# A minibinder against 3-hydroxyanthranilate 3,4-dioxygenase

The target is 3-hydroxyanthranilate 3,4-dioxygenase, an enzyme of tryptophan breakdown. All structures and binding outcomes described here are computed rather than measured.

Target sequence: MERPVRVKTWVEENRASFLPPVCNKLLHQEQLKIMFVGGPNTRKDYHIEEGEEVFYQLEGDMVLKVLEQGKHRDVVIRQGEIFLLPAGVPHSPQRFANTMGLVIERRRLQTELDGLRYYVGDTVDVLFEKWFYCKDLGTQLAPIIQQFFSSEQYRTGKPIPDQLLKEPPFPLSTRTVMEPMSLEAWLDGHRGELQTGTPLSLFGDTYETQVVAHGQGSSKGLRQDVDVWLWQLEGSSVVTTGEQCLSLTPDDSLLVLAGMSYTWERAQGSVALSVTQDPARKKPLG

Starting binder: MTEQELLRAFFRALLEADDEELDRLQSDSEYFIEEFREFFEERGGSEEFEEIIEFSREAGLPNDLPLIFGNEDGNHSVFESISELIDFVREVKQ

The predicted pose of the binder on its target:
């Protein structure tokens, strides 16, 4: 069982973990991975995965470099904005001093692969790639990055065709990448409906990820195989899991582990989010 | 000390440099190693600096670059040049 965590308090208590040159820390590392990432960074690799990623900027802005439909694009995610990256989009996060972001992704299925790529100059031609089953990104990325910078491909700027797959191991995304949106503005525009007790999905049904906004009301969860991350933004609520009764006040978050049942009673004036990434909802790649 | 602990200590020492020192360290000249050695002799950290140089040479990296910083949670930073490193240090200090 998890205990409530007030996000801003936790970030401040761990501020030393966010000091450069490497500035991230996992709040949760279960079926859902809830990670906070500061800046600055200097990275040039592109990461590709079969899952989706949620981005939210608590403090300051970031730029997520992507290859959208085979073309370079910079996605600016401003403070207070939320963004959902589709599966199979090559991406490279660019982070700056005095910033703090939230990133949510899920545990990989055994059948899923991650990719790390470098491109030829500013082109979309692959210079170097490695594909791997990602058990632990933290220990797996650095060796691959070191391999690239010690490689012939890095020295020459030219690919070695025998070291590239003819096709990626899964189709890369053909989806357009959304514009980030202000969470506050979105919530403000939907307050009337939220206060009637109707939960609202921020990104709809065409994604695996469900970020759902909730106002006053009661809901129950019978969890089968996935975690649920709850984040109280306004007002208060109570989560009951088995014998525990946990109060949430503004900025409190709670991870409800896979397999647990819970009830969630949200008082009048509540606005809260629930987040799931259920691989049973995985969308076709391509 | 692990390589990552050593690299962090090295980076921390650079954060103490003033703008004039950073300008000297950012030289593109063939003498950049000497500029760094002098910086660390004056401030402490000579041992950390020399060990980083040794790690780079053991890895077969000419000019002792790139510097690759990572952690167990999956983020990283890579510095392919001294100019990139010093620009980054300035950004952190602002």
């Amino acid at each position: 069982m998890e205990r409530p965590v007030r996000v801003k308090t936790w970030v401040e208590e761990n501020r030393a973990s966010f000091l450069p040159p490497v500035c991230n820390k996992l709040l949760h590392q279960e079926q859902l991975k809830i990670m906070f990432v500061g800046g600055p960074n200097t990275r040039k690799d592109y990461h590709i995965e079969e899952g989706e990623e949620v981005f939210y900027q608590l403090e300051g802005d970031m730029v997520l470099k992507v290859l959208e439909q085979g073309k370079h694009r910079d996605v600016v995610i401003r403070q207070g904005e939320i963004f959902l990256l589709p599966a199979g989009v090559p991406h490279s996060p660019q982070r700056f001093a005095n910033t703090m972001g939230l990133v949510i992704e899920r545990r990989r299925l055994q059948t899923e692969l991650d990719g790390l790529r470098y491109y030829v100059g500013d082109t979309v031609d692959v210079l170097f790639e490695k594909w791997f089953y990602c058990k632990d990104l933290g220990t797996q990325l650095a060796p691959i990055i070191q391999q690239f910078f010690s490689s012939e491909q890095y020295r020459t700027g030219k690919p070695i065709p025998d070291q590239l797959l003819k096709e990626p191991p899964f189709p890369l995304s053909t989806r357009t990448v959304m514009e980030p949106m202000s969470l506050e503005a979105w919530l403000d525009g939907h307050r009337g409906e939220l206060q009637t007790g109707t939960p609202l999905s921020l990104f709809g049904d065409t994604y695996e990820t469900q970020v759902v906004a909730h106002g006053q009301g009661s809901s129950k969860g019978l969890r089968q195989d996935v975690d649920v991350w709850l984040w109280q933004l306004e007002g208060s609520s109570v989560v009951t899991t088995g014998e525990q009764c946990l109060s949430l006040t503004p900025d409190d978050s709670l991870l409800v582990l896979a397999g647990m049942s819970y009830t969630w009673e949200r008082a009048q004036g509540s606005v809260a989010l629930s987040v799931t990434q259920d691989p049973a909802r995985k969308k076709p790649l391509g | 000390m692990t390589e990552q602990e050593l690299l962090r200590a090295f980076f921390r020492a650079l954060l103490e440099a003033d703008d004039e020192e950073l300008d000297r360290l950012q030289s593109d000249s063939e003498y950049f190693i000497e500029e760094f050695r002098e910086f660390f002799e004056e401030r402490g950290g000579s041992e950390e600096f020399e060990e980083i140089i040794e790690f780079s040479r053991e890895a077969g990296l000419p000019n002792d670059l790139p510097l690759i910083f990572g952690n167990e949670d999956g983020n990283h930073s890579v510095f392919e040049s001294i100019s990139e490193l010093i620009d980054f240090v300035r950004e952190v200090k602002q």

The 94-residue starting design lays two strands across the target. Its N71, D73 and N75 gather around target N24, while its H76, S77 and V78 follow the target loop from T42 to D45. Binder F11, F69, F88 and V92 cover a patch formed by target P20, P21 and P40. Binder P66 and I68 lean on the target helix bearing I145 and F149, and binder E80 and E84 form salt bridges with target K44. Each design is made from the current lead, the best design so far, and compared with it.

1. The predicted consequence of I68->L/S77->Q is preserved binding. Leucine in the first strand keeps the contacts with target I145 and Q146 and adds A142. Glutamine in the second strand trades serine's hydrogen bond to the target P21 backbone for bonds to N41 and T42, while binder V78 loses its backbone pairing with target T42. Gains and losses appear to cancel, and the starting design remains the current lead.

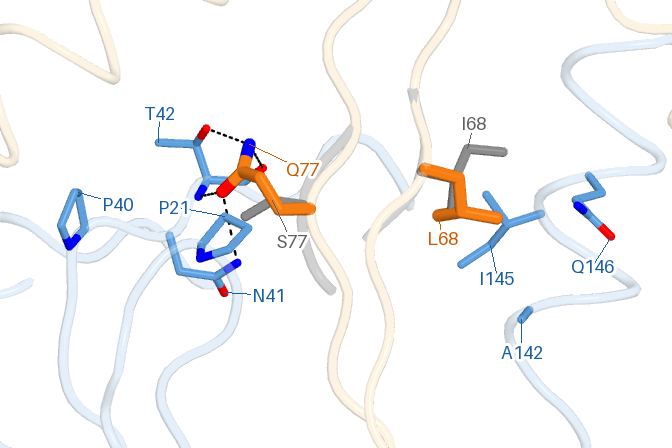
S77->Q and I68->L, with old side chains in gray, new ones in orange, and target residues, including P21, N41, T42, A142 and I145, in blue. Each close-up shows one of several predicted models, with close polar atoms joined by dashes; a bond that most other predictions lack is treated as absent in the text.

2. With P66->V/G70->S, the binder is predicted to rank far above the current lead. Valine rests against target F149 as proline did, and serine only grazes target V22 and A142. Elsewhere, binder F55 in the fourth helix comes to lie against target Q146, F149 and S150, although hydrogen bonds to the target T42 backbone are lost. Removing a rigid loop proline may let that helix settle, but neither mutation is tested alone. Both are carried forward.

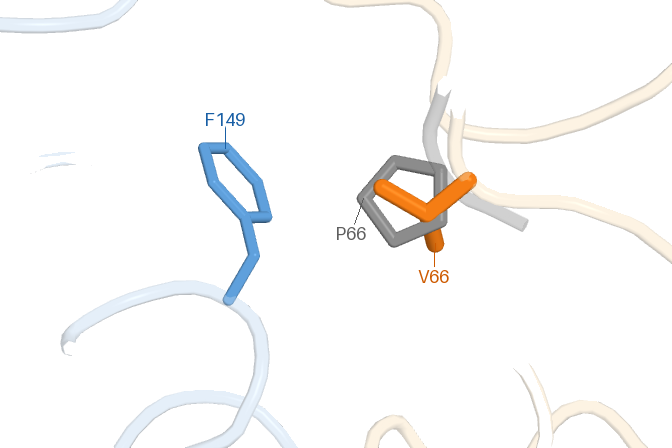
P66->V beside target F149.

3. Set against the current lead, the D73->H/H76->Y variant has inferior predicted binding. Histidine in the loop at 73 adds contacts with target N24 and K25. Tyrosine at 76 retains the hydrogen bonds to target R43 and D45 and still meets L141 and I145. Binder A59 parts from target Y154, but the contacts otherwise offer little explanation. Neither mutation is kept.

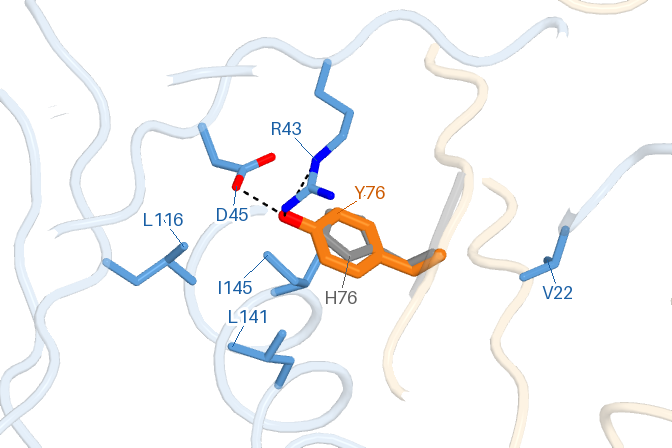
H76->Y among target R43, D45, L141 and I145.

4. The E58->D/V66->L change seems to do nothing to predicted binding. Binder residue 58 bonds to target R155 through its backbone, which the shorter acid does too. Leucine keeps target F149 and reaches Y154, while binder F55 loses target S150. Position 66 apparently tolerates a slightly larger aliphatic group, and the current lead stands.

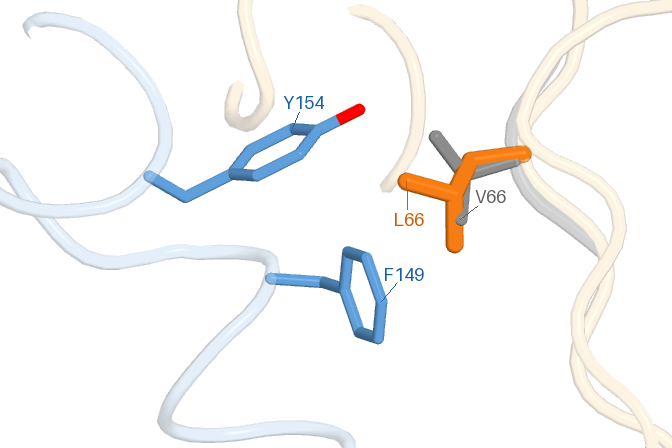
V66->L beside target F149 and Y154.

5. The computed consequence of H76->L/V78->M is weakened binding. Binder H76 touches nonpolar target L141 and I145 while hydrogen bonding to charged R43 and D45. Leucine supplies the nonpolar contact, but its side chain cannot make those bonds. Methionine at 78 reaches target R43 and I145, yet the backbone bond to K44 disappears. Lost polar pairing is a plausible cause, and the pair is dropped.

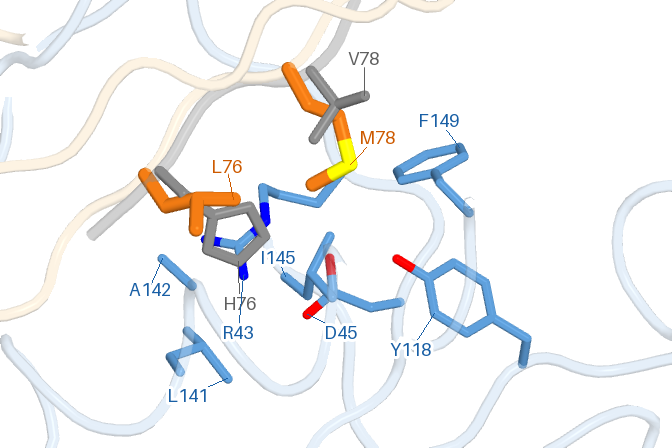
H76->L and V78->M with target R43, D45, L141, I145 and F149.

6. With A59->I/H76->Y, the binder is expected to rank below the current lead. Isoleucine touches target S150 in place of Y154, and tyrosine keeps the hydrogen bond to target D45 but loses the one to R43. Binder E58 and E84 also lose their links to target R155 and K44, respectively. The added bulk may shift the binder on its site. The current lead is unchanged.

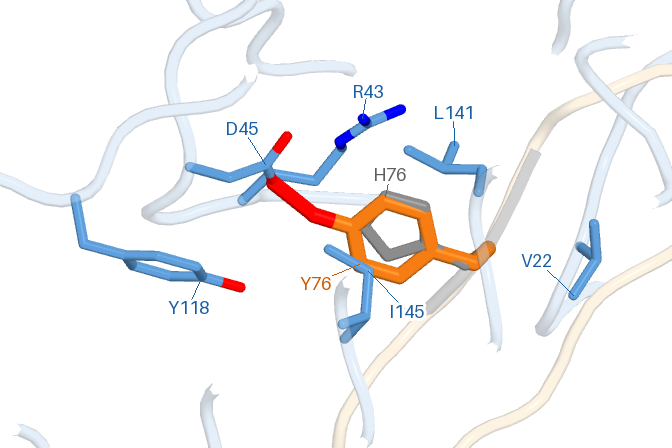
H76->Y surrounded by target V22, R43, D45, Y118, L141 and I145.

7. The F69->I/E80->K variant proves far inferior to the current lead in modelled binding. Isoleucine still touches target P21. Lysine at 80 stays against target F149 and Y154, but gives up the salt bridge to K44 and the hydrogen bond to Y154. Binder E84 loses its bridge as well. Placing a positive charge near a target lysine is the likeliest cause, though the loss of the ring at 69 may contribute. Both mutations are discarded.

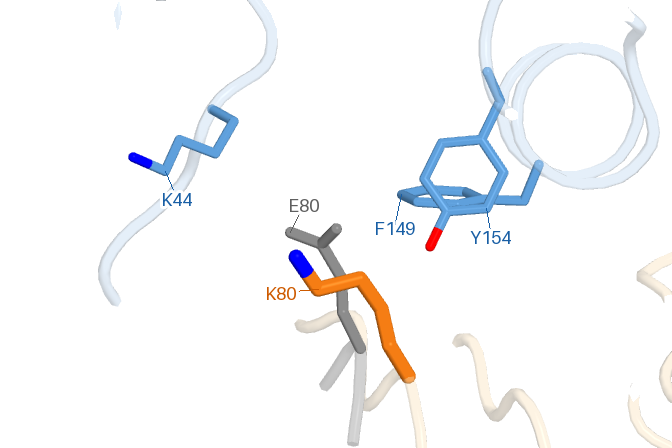
E80->K near target K44, F149 and Y154.

8. The F69->Y/V78->F change seems to hurt predicted binding greatly. In the current lead, F69 meets target P21, while V78 lies against target F149 and bonds through its backbone to K44. The variant cannot be placed reliably on the target, so its contacts are unknown. An extra hydroxyl or a ring in place of valine could crowd these strand positions, but that is conjecture. Neither is retained.

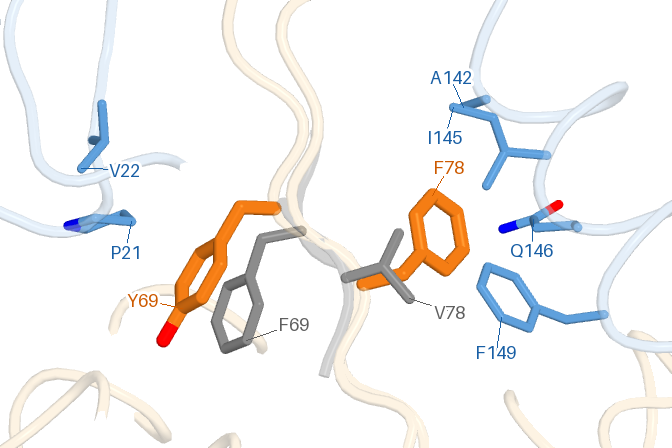
V78->F and F69->Y with target P21, V22, I145 and F149.

9. The predicted consequence of A9->E/N75->G is strengthened binding. Binder position 9, in the first helix, has no lasting target contact before or after. Glycine at 75 gives up asparagine's hydrogen bond to target R43 and only brushes V22 and N24. Its neighbours gain, however: binder N71 and S77 bond to the backbones of target N24 and T42, respectively, and binder D73 meets target K25. Removing a side chain may let the strands sit closer, although an effect of the new charge cannot be excluded. This design becomes the current lead.

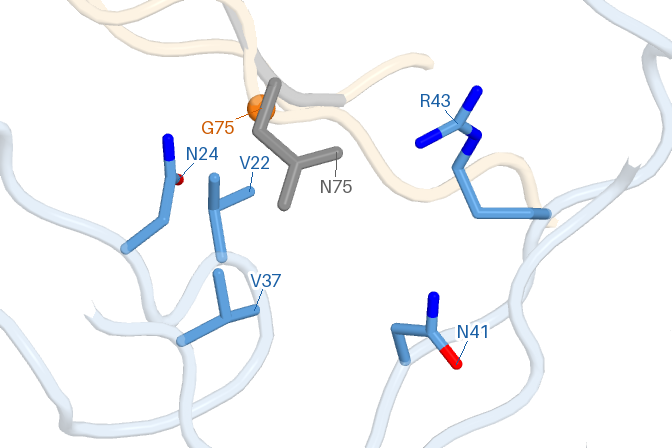
N75->G facing target V22, N24, N41 and R43.

10. With I68->L/D73->H, the binder is predicted to rank alongside the current lead. Leucine again adds target A142, and histidine adds contact with target N24 while preserving the loop's hydrogen bonds. Binder S77 and V78, however, lose bonds to the target T42 backbone. The apparent tolerance of D73->H hints that H76->Y is the costly mutation in design 3. The current lead stays.

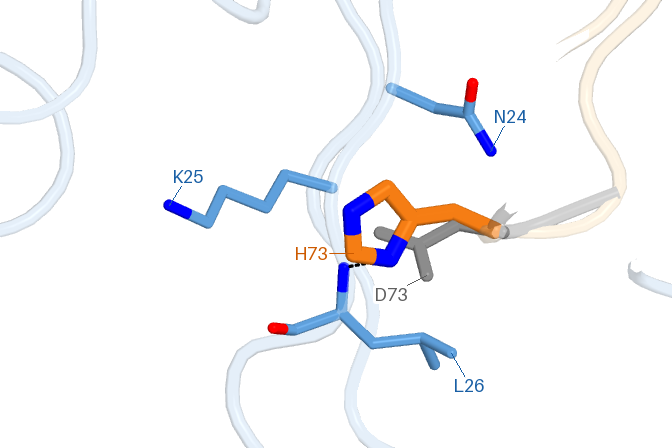
D73->H alongside target N24, K25 and L26.

11. Compared with the current lead, the A59->D/N71->K variant shows inferior computed binding. Aspartate loses alanine's contact with target Y154 and scarcely reaches R155, whose bond to binder E58 breaks. Lysine keeps the bond to the target N24 backbone and adds one to that of S17, but loses the N24 side chain. Either a charge beside the aromatic ring or the poorer match to target N24 could be responsible. Neither mutation goes forward.

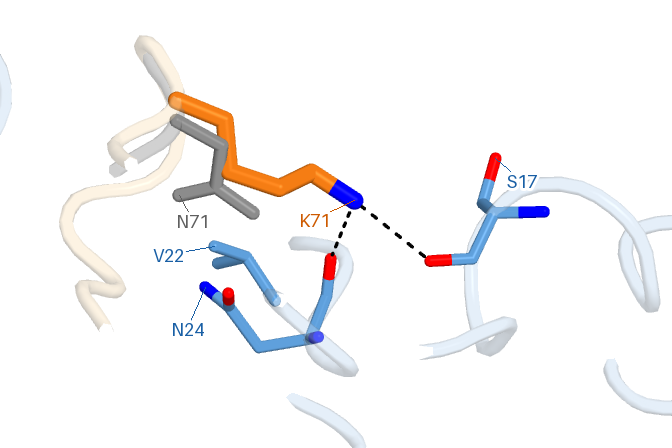
N71->K near target S17, V22 and N24.

12. The A59->M/S77->Y change appears to hurt badly in the prediction. Serine at 77 bridges the backbones of target P21 and T42. Tyrosine loses both bonds, spreading over target P20, P21, C23 and N41 and bonding to the P40 backbone. Methionine reaches target F149, but binder F55 and V66 both lose it. The larger side chains probably make their new contacts by displacing better ones, and both are set aside.

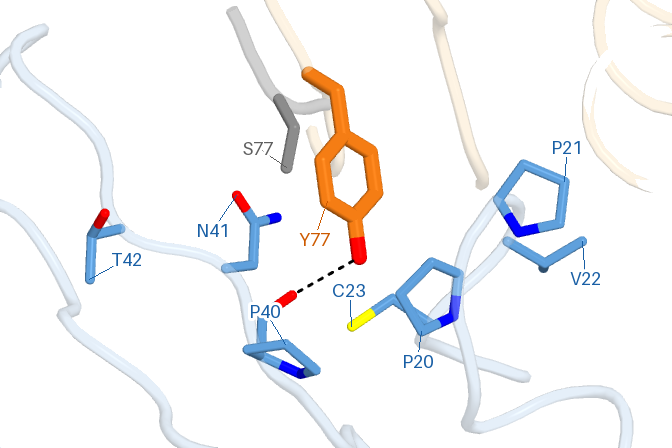
S77->Y among target P20, P21, C23, P40, N41 and T42.

13. The modelled consequence of N71->D/G75->N is weakened binding. Aspartate still touches target V22 but loses the hydrogen bonds to N24, perhaps because it lacks asparagine's donor group. The restored asparagine at 75 meets target N24, while binder D73 loses its bonds to target N24 and L26 and its contact with K25. This fits a benefit from glycine at 75 without isolating it. The current lead is retained.

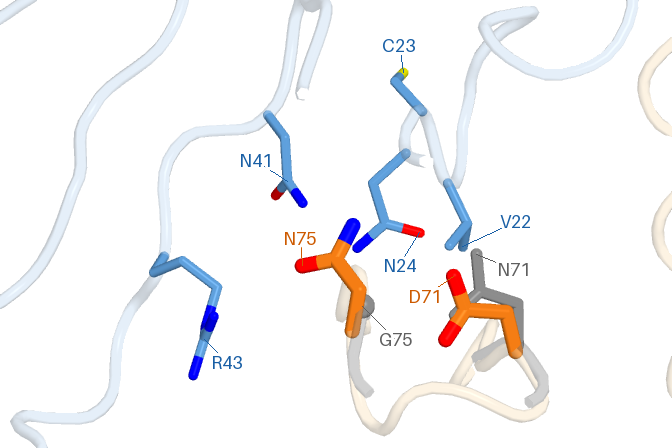
N71->D and G75->N with target V22, C23, N24, N41 and R43.

14. With F11->V/V66->Y, the binder is expected to rank far below the current lead. Phenylalanine at 11 spans target P20 and P21, whereas valine reaches only P21. Tyrosine at 66 still meets target F149, but binder F55 and A59 lose target S150 and Y154, respectively. Thinner cover of the prolines and crowding near the fourth helix may both contribute. Neither mutation is kept.

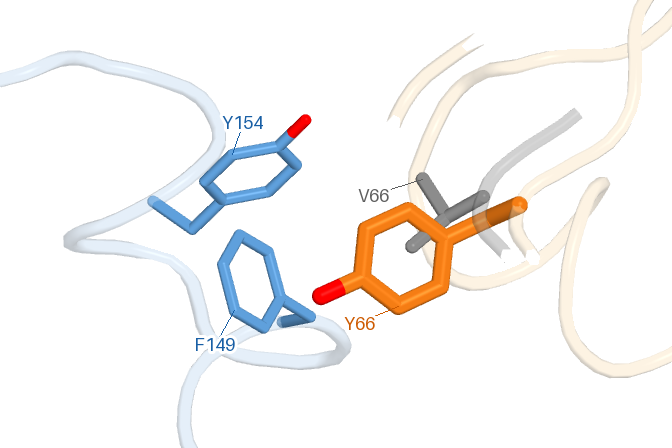
V66->Y beside target F149 and Y154.

The best design overall is design 9, which carries A9->E/P66->V/G70->S/N75->G. It is predicted to bind far better than the start, and its interface is modelled with confidence.

Final binder: MTEQELLREFFRALLEADDEELDRLQSDSEYFIEEFREFFEERGGSEEFEEIIEFSREAGLPNDLVLIFSNEDGGHSVFESISELIDFVREVKQ

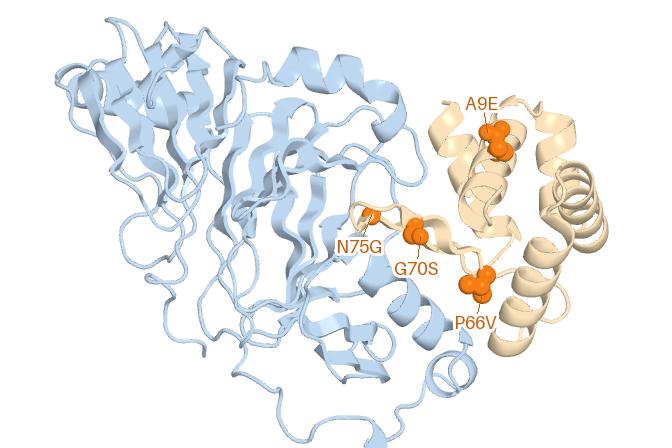
The final complex, with the target in pale blue, the binder in pale orange, and side chains that differ from the start as orange spheres.

For this target, the predictions favor nonpolar cover of two patches. Binder F11, F69, F79, F88 and V92 cover the target prolines, whose rings suit aromatic partners. Binder F55, A59, V66, I68 and V78 meet the target's helical surface from I145 to Y154, with valine or leucine acceptable at 66 and isoleucine or leucine at 68.

Around these patches, the predictions favor specific polar partners: asparagine at 71 for target N24, histidine at 76 for target D45, serine or glutamine at 77 for target T42, and acids at 80 and 84 for target K44. Glycine at 75 appears to leave room for the neighbouring hydrogen bonds.

They disfavor lysine at 80, larger residues at 59 or 78, tyrosine at 66, 76 or 77, and replacement of binder F11 or F69. Because the mutations come in pairs, each single-position preference remains an inference.